The starting design was a 124-residue nanobody that sat against its target, a DUF3558 domain-containing protein from Kibdelosporangium, using all three CDR loops. All structures and binding changes described here were computed, not measured in the laboratory.

Target sequence: MTRRVVACLLILAAGCTASPPNEEQDPPPTTHVPAPWRGIPPTRPQIPPLDASRYGDKPCDLFTDEQAKALGYVRERDPLVETDVQRCIRRAEYTTDTTLTILFYPDADHLGRIYRREAEWPANDATARDIGGQPAVSVVLDRQSTCWLVVGLTDTQSVEVRTTNTKSAGCDQATGIAEAIVARLR

Starting design: QVQLQQSGGGLVQAGGSLRLSCAASGRTFDIELMGWFRQAPGKEREFVGGIFWEIGYATYADSVRGRFTISRDDAKATVYLQMNSLKPEDTAVYYCATLKRFGLSWKDQKDLIWGQGTQVTVSS

The two are predicted to dock like this:
Amino acid sequence: MTRRVVACLLILAAGCTASPPNEEQDPPPTTHVPAPWRGIPPTRPQIPPLDASRYGDKPCDLFTDEQAKALGYVRERDPLVETDVQRCIRRAEYTTDTTLTILFYPDADHLGRIYRREAEWPANDATARDIGGQPAVSVVLDRQSTCWLVVGLTDTQSVEVRTTNTKSAGCDQATGIAEAIVARLR
Amino acid sequence: QVQLQQSGGGLVQAGGSLRLSCAASGRTFDIELMGWFRQAPGKEREFVGGIFWEIGYATYADSVRGRFTISRDDAKATVYLQMNSLKPEDTAVYYCATLKRFGLSWKDQKDLIWGQGTQVTVSS
């Protein structure tokens, strides 16, 4: 009945439609598009499925306390499983600032969210990686001491490895950990 | 839950500076990202900048890059917005914000926890 009016009202802004998600009113107009990624294509690669559903609510089992201890990391708290991303937080035994966090997204294509610029990412750059046959992206921060590495597992599952203030530069340690996680899922 | 308490703001002449503060309380260990939005009269609320809490890395909207600086004091669970070289176009209510839970995005403002707002007025 008022299709033209709805279109005009949408141009005039306003969540004037009863059903539109708040998303249509919140972001800057479709133009909150950062510069294109440097170093990776604009489209997420196909993800060979590597189902991790059995690790739901068990993010610390993707990379066990025994595996982490072999790298000098200890867990001082229970996994955080109350949200859409589940976390296993560990720290280096002999320092307060060196950390290892495993983030499991049991119901989200977080890798795809990064490619589409729908997730917060702390740089305008990303590096494409292959982790045990799985597509991944990484970023190195904080003078080479910090790495965030996201691995696609399925179209609806992702895992992320964060290493902070490590003695190893770049993503070398996070990569090894991510490879172990992928190997466990096979 | 996290609660956010803002302070600072006020009236300043163009070219001047102000510093806004936002203190978090409650479950502050779960803060992933904390930052600032602003809303000018008759406009939609827009992103100003944010800081990744764990690593101290800040990002900014293009309109404020180079003039505004975000920093944090981890011990006080407080984020700051230092605003320099203020222009009349910066006049707005400024809101600090954080994500309701880890892993969400600023793109969906219903996923944010908001401070009470602080008026900043920049006169010619």

Residues were numbered sequentially along each chain, not by an antibody scheme. In CDR1, D30 and E32 formed salt bridges with target R87 and R162, respectively, while F29 lay against target R77 and L33 against target E120. In CDR2, F52, I55 and Y57 covered a largely nonpolar patch around target W121, P122 and W148. In CDR3, R101 paired with target D84, F102 rested on target V85, R87 and L103, the G103 backbone bonded to target R113, and S105 and W106 hydrogen-bonded to target E120.

In step 1, the CDR2 mutation Y57F was predicted to leave binding essentially unaltered. The tyrosine had packed against target P122 and hydrogen-bonded to its backbone. In a shifted pose, phenylalanine lost the bond but kept the packing and reached target A123, suggesting that the hydroxyl was dispensable. The starting sequence remained the working design.

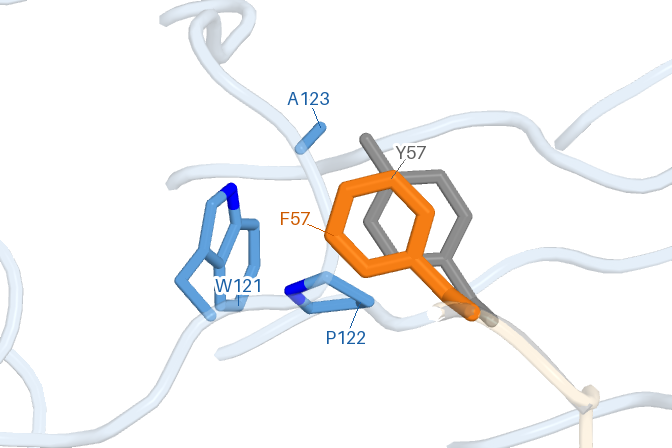
Y57F beside target W121, P122 and A123, with the old side chain in gray, the new one in orange and target residues in blue. Each close-up shows one of several predicted models, with close polar atoms joined by dashes; the discussion ignores those that don't recur across predictions.

Step 2 assessed E54N, and the computed verdict was inconsequential. This CDR2 glutamate had only grazed target T99, R162 and T164, so there was probably little to lose when asparagine made no lasting contact. The pose moved, and binder Y57 lost its bond to target P122. The mutation was not kept.

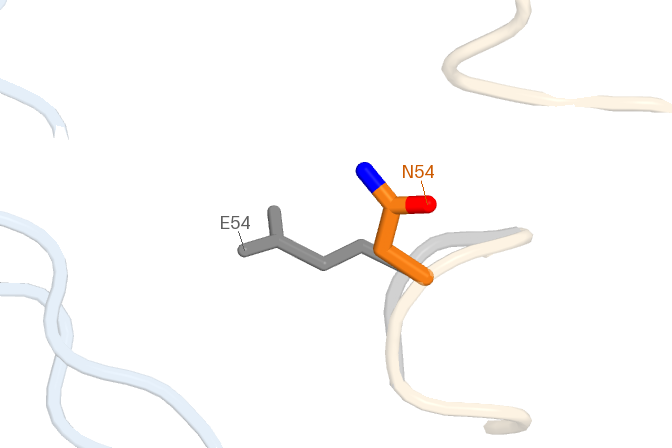
E54N, with the old binder laid onto the new pose and no target residue near enough to draw.

According to the prediction for step 3, Y57E likely diminished binding greatly, and it was discarded. The variant could not be placed reliably, so its contacts were unknown. Since phenylalanine had been tolerated, the likely cause was the loss of ring packing on target P122, or a new negative charge in the neighborhood of target D142.

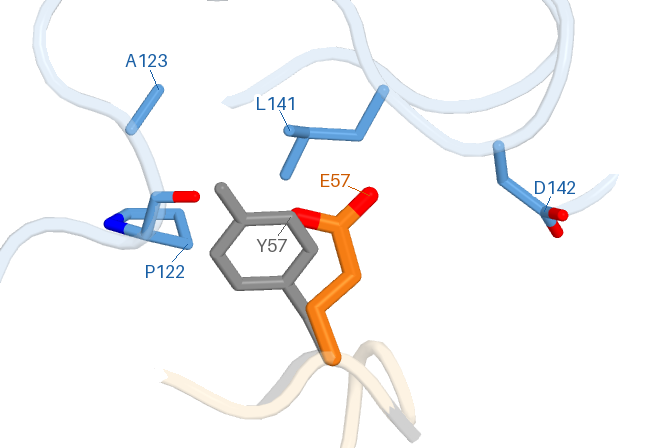
Y57E laid onto the earlier design's pose, with target P122, A123, L141 and D142.

Swapping in I55F at step 4 was expected to leave a far weaker binder. Isoleucine in CDR2 had fitted against target P122 and W148, whereas the variant had no dependable pose. Both side chains are hydrophobic, so the larger, rigid ring was probably the wrong shape for the space. I55 was retained.

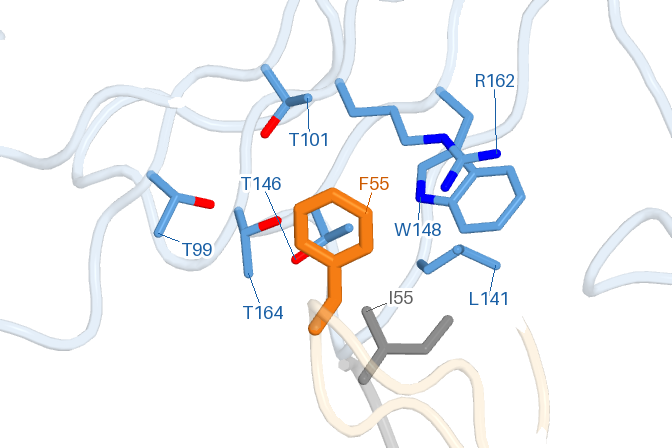
I55F among target residues including L141, T146, W148 and R162.

When K110D was introduced at step 5, modelled binding held roughly steady. Neither side chain at this CDR3 position had a persistent target contact, which probably explained why reversing the charge mattered little. The pose shifted and binder Y57 again lost its bond to target P122. The working design stayed as it was.

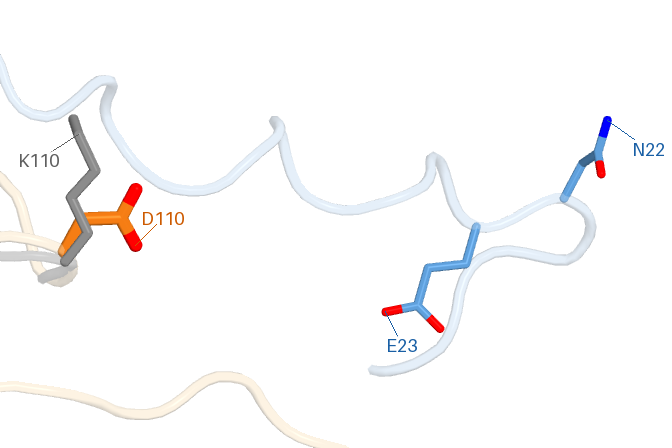
K110D with target N22 and E23.

In step 6, E32D/S105I/D108S sharply reduced predicted binding and was rejected. No reliable pose emerged. The shorter aspartate in CDR1 may have failed to preserve the salt bridge to target R162, and isoleucine in CDR3 lacked the hydroxyl with which serine could bond to target E120. Binder D108 had made no stable contact. The loss could not be assigned to any one mutation.

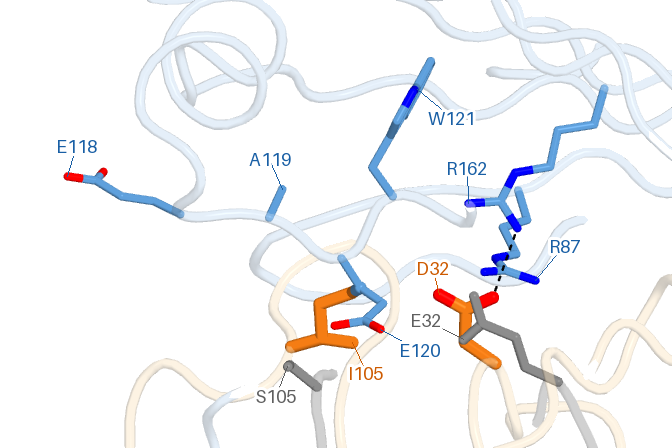
S105I and E32D with target residues including R87, E120, W121 and R162.

For L33S/W106I/Q109E in step 7, the predicted verdict was detrimental, and the set was dropped. Serine in CDR1 only brushed target E120, where leucine had packed. In CDR3, isoleucine still lay against that glutamate but lacked the backbone hydrogen bond made by W106, and position 109 stayed out of contact. As the pose moved, binder S105 and Y57 also lost their bonds to target E120 and P122, respectively. A looser grip around target E120 was a plausible cause, although no mutation was tested alone.

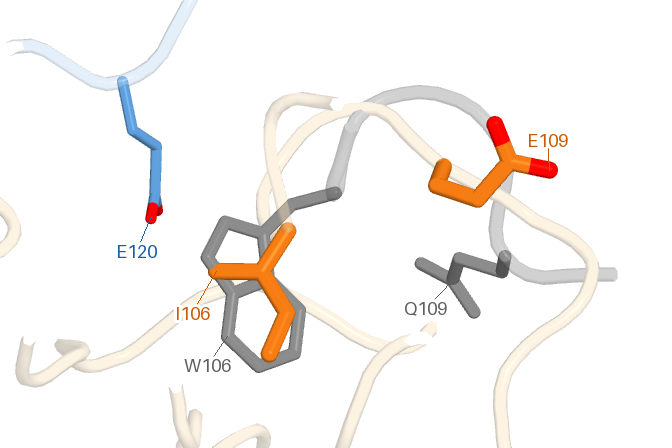
W106I and Q109E near target E120, with the old binder laid onto the new pose.

The calculation for step 8 indicated that F29V likely enhanced binding. Phenylalanine in CDR1 had leaned on target R77. Valine kept that contact, added target L80, and formed a backbone hydrogen bond to target R87, perhaps because the smaller side chain let the loop settle closer. The pose shifted, and this variant became the working design.

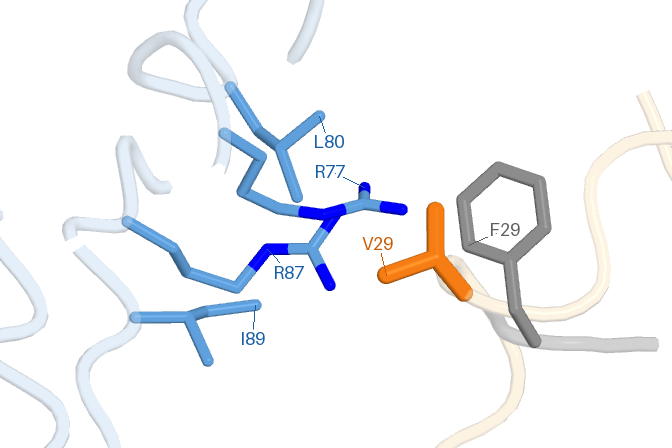
F29V with target R77, L80, R87 and I89.

Substituting G103D at step 9 gave a much weaker binder in the prediction, with no trustworthy pose. In the working design, this CDR3 glycine lay in only light contact with target H110 and R113. The nearby arginine might have seemed a good partner for aspartate, but the loop may have needed the small size or backbone freedom of glycine, which was retained.

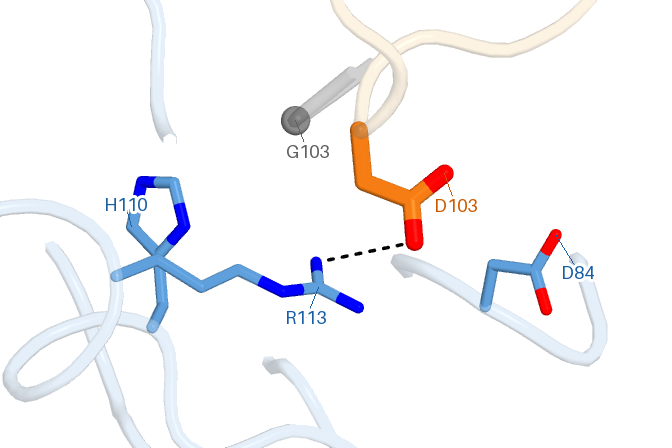
G103D with target D84, H110 and R113.

When D30Q entered the working design at step 10, computed binding declined. The CDR1 aspartate had formed a salt bridge with target R87, whereas neutral glutamine, in an altered pose, merely skimmed target E82 and R87. The charge pair therefore appeared to matter, and D30 was kept.

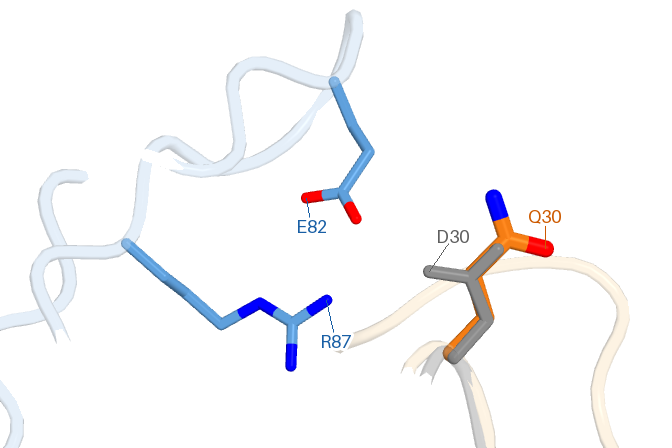
D30Q near target E82 and R87, with the old binder laid onto the new pose.

In step 11, E54H was predicted to reduce binding severely and was not adopted. In the pose that followed F29V, binder E54 hydrogen-bonded to target T99 and packed against target T164. Histidine held neither contact, and the pose changed. The contrast with the neutral E54N result could have reflected the glutamate's closer engagement by this stage, the bulk of histidine, or both.

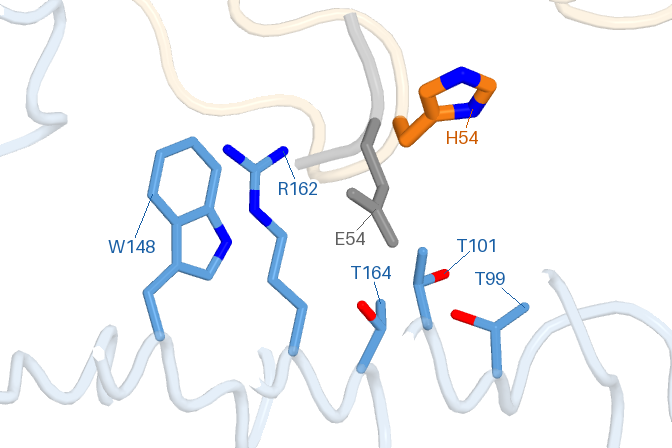
E54H with target T99, T101, W148, R162 and T164.

Step 12 reassessed Y57E, now alongside F29V, and the modelled verdict was strongly detrimental. The tyrosine had by then been packing on target P122 without a hydrogen bond, yet its replacement again left no credible pose. This supported lost packing or an unfavorable charge as the cause. The working design was unchanged.

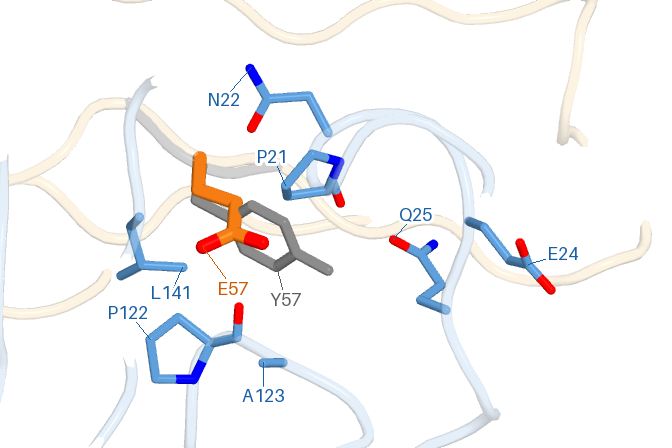
Y57E laid onto the earlier design's pose, with target residues including E24, P122, A123 and L141.

Judging from the prediction at step 13, F52M likely weakened binding by a wide margin. The CDR2 phenylalanine had nestled against target E120, W121, P122 and W148, and the variant could not be positioned with confidence. A flexible methionine probably could not replace a broad, flat ring against these proline and tryptophan surfaces. The mutation was set aside.

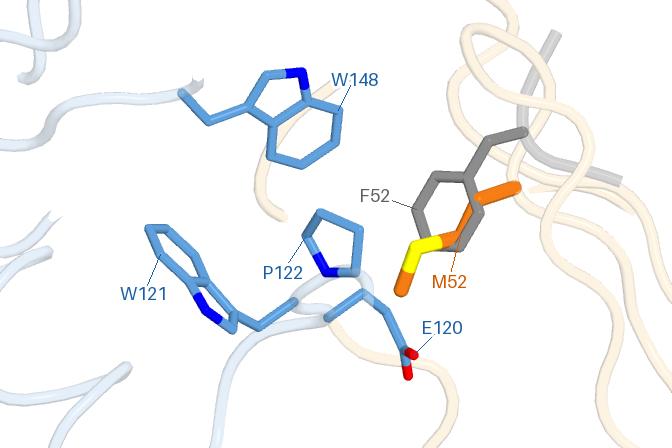
F52M with target E120, W121, P122 and W148.

Swapping in Y57R/L104G/K107R at step 14 was expected to yield a stronger binder. In CDR2, R57 kept the packing on target P122, regained the hydrogen bond to its backbone and reached target L141, consistent with arginine offering both a long nonpolar stem and hydrogen-bond donors. In CDR3, L104 had scarcely met target E120, whereas glycine formed a backbone-to-backbone bond with it. Binder K107 had rested on target P29, while arginine lay against target H32 and bonded to the backbone of target R117. The pose shifted, costing binder E54 its packing on target T164. All three mutations were carried forward, their separate contributions unresolved.

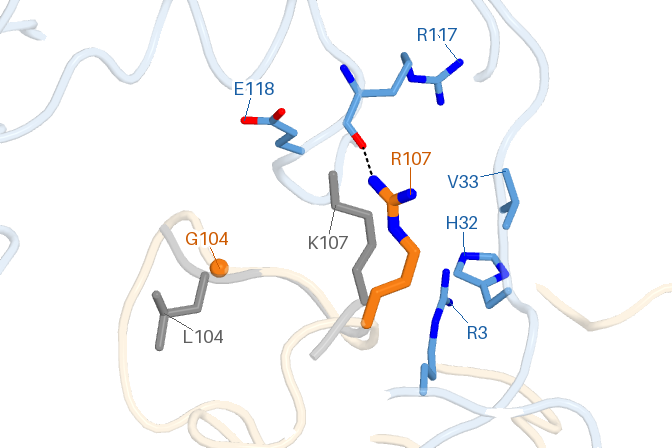
K107R and L104G with target residues including H32, V33, R117 and E118, the old binder laid onto the new pose.

When F52W was introduced at step 15, predicted binding improved, and the mutation was kept. Although the pose moved, tryptophan touched the same target residues as phenylalanine had: E120, W121, P122 and W148. The contacts alone thus did not explain the gain. The larger ring may have covered the patch more fully, which would also fit the poor result with methionine.

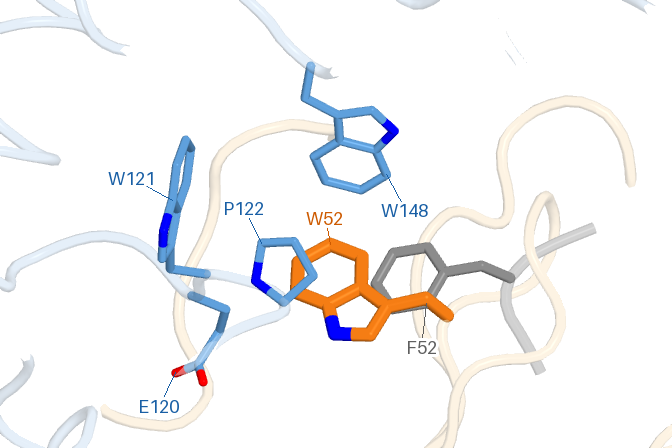
F52W with target E120, W121, P122 and W148.

The best design overall carried F29V/F52W/Y57R/L104G/K107R. It was predicted to bind far better than the starting design, and its interface was modelled with confidence.

Final design: QVQLQQSGGGLVQAGGSLRLSCAASGRTVDIELMGWFRQAPGKEREFVGGIWWEIGRATYADSVRGRFTISRDDAKATVYLQMNSLKPEDTAVYYCATLKRFGGSWRDQKDLIWGQGTQVTVSS

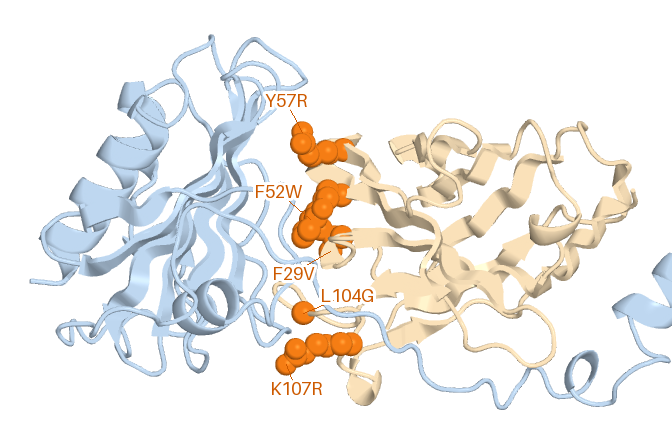
The whole final complex, with the target in pale blue, the binder in pale orange and side chains that differ from the start as orange spheres.

Taken together, the predictions favored acidic binder residues facing target R87 and R162. D30 paired with the first, while E32 and, in the final pose, E54 paired with the second, E54 also bonding to target T99 and T164. At binder position 29, a compact valine was preferred to phenylalanine. The patch around target P122 and W148 was best served by a large aromatic residue at 52, isoleucine at 55, and a side chain at 57 that could lie along the proline, whether aromatic or arginine. In CDR3, the favored design placed F102 on target V85, R87 and L103, had glycines at 103 and 104 for backbone bonds to target R113 and E120, and surrounded target E120 with S105 and W106, helped by L33 from CDR1. Binder R107 had no steady contact in the final pose, so its role remained uncertain.

The predictions argued against acidic residues at binder positions 57 and 103, methionine at 52, histidine at 54, phenylalanine at 55, loss of the charge at 30, and combinations of mutations that disturbed the residues holding target E120.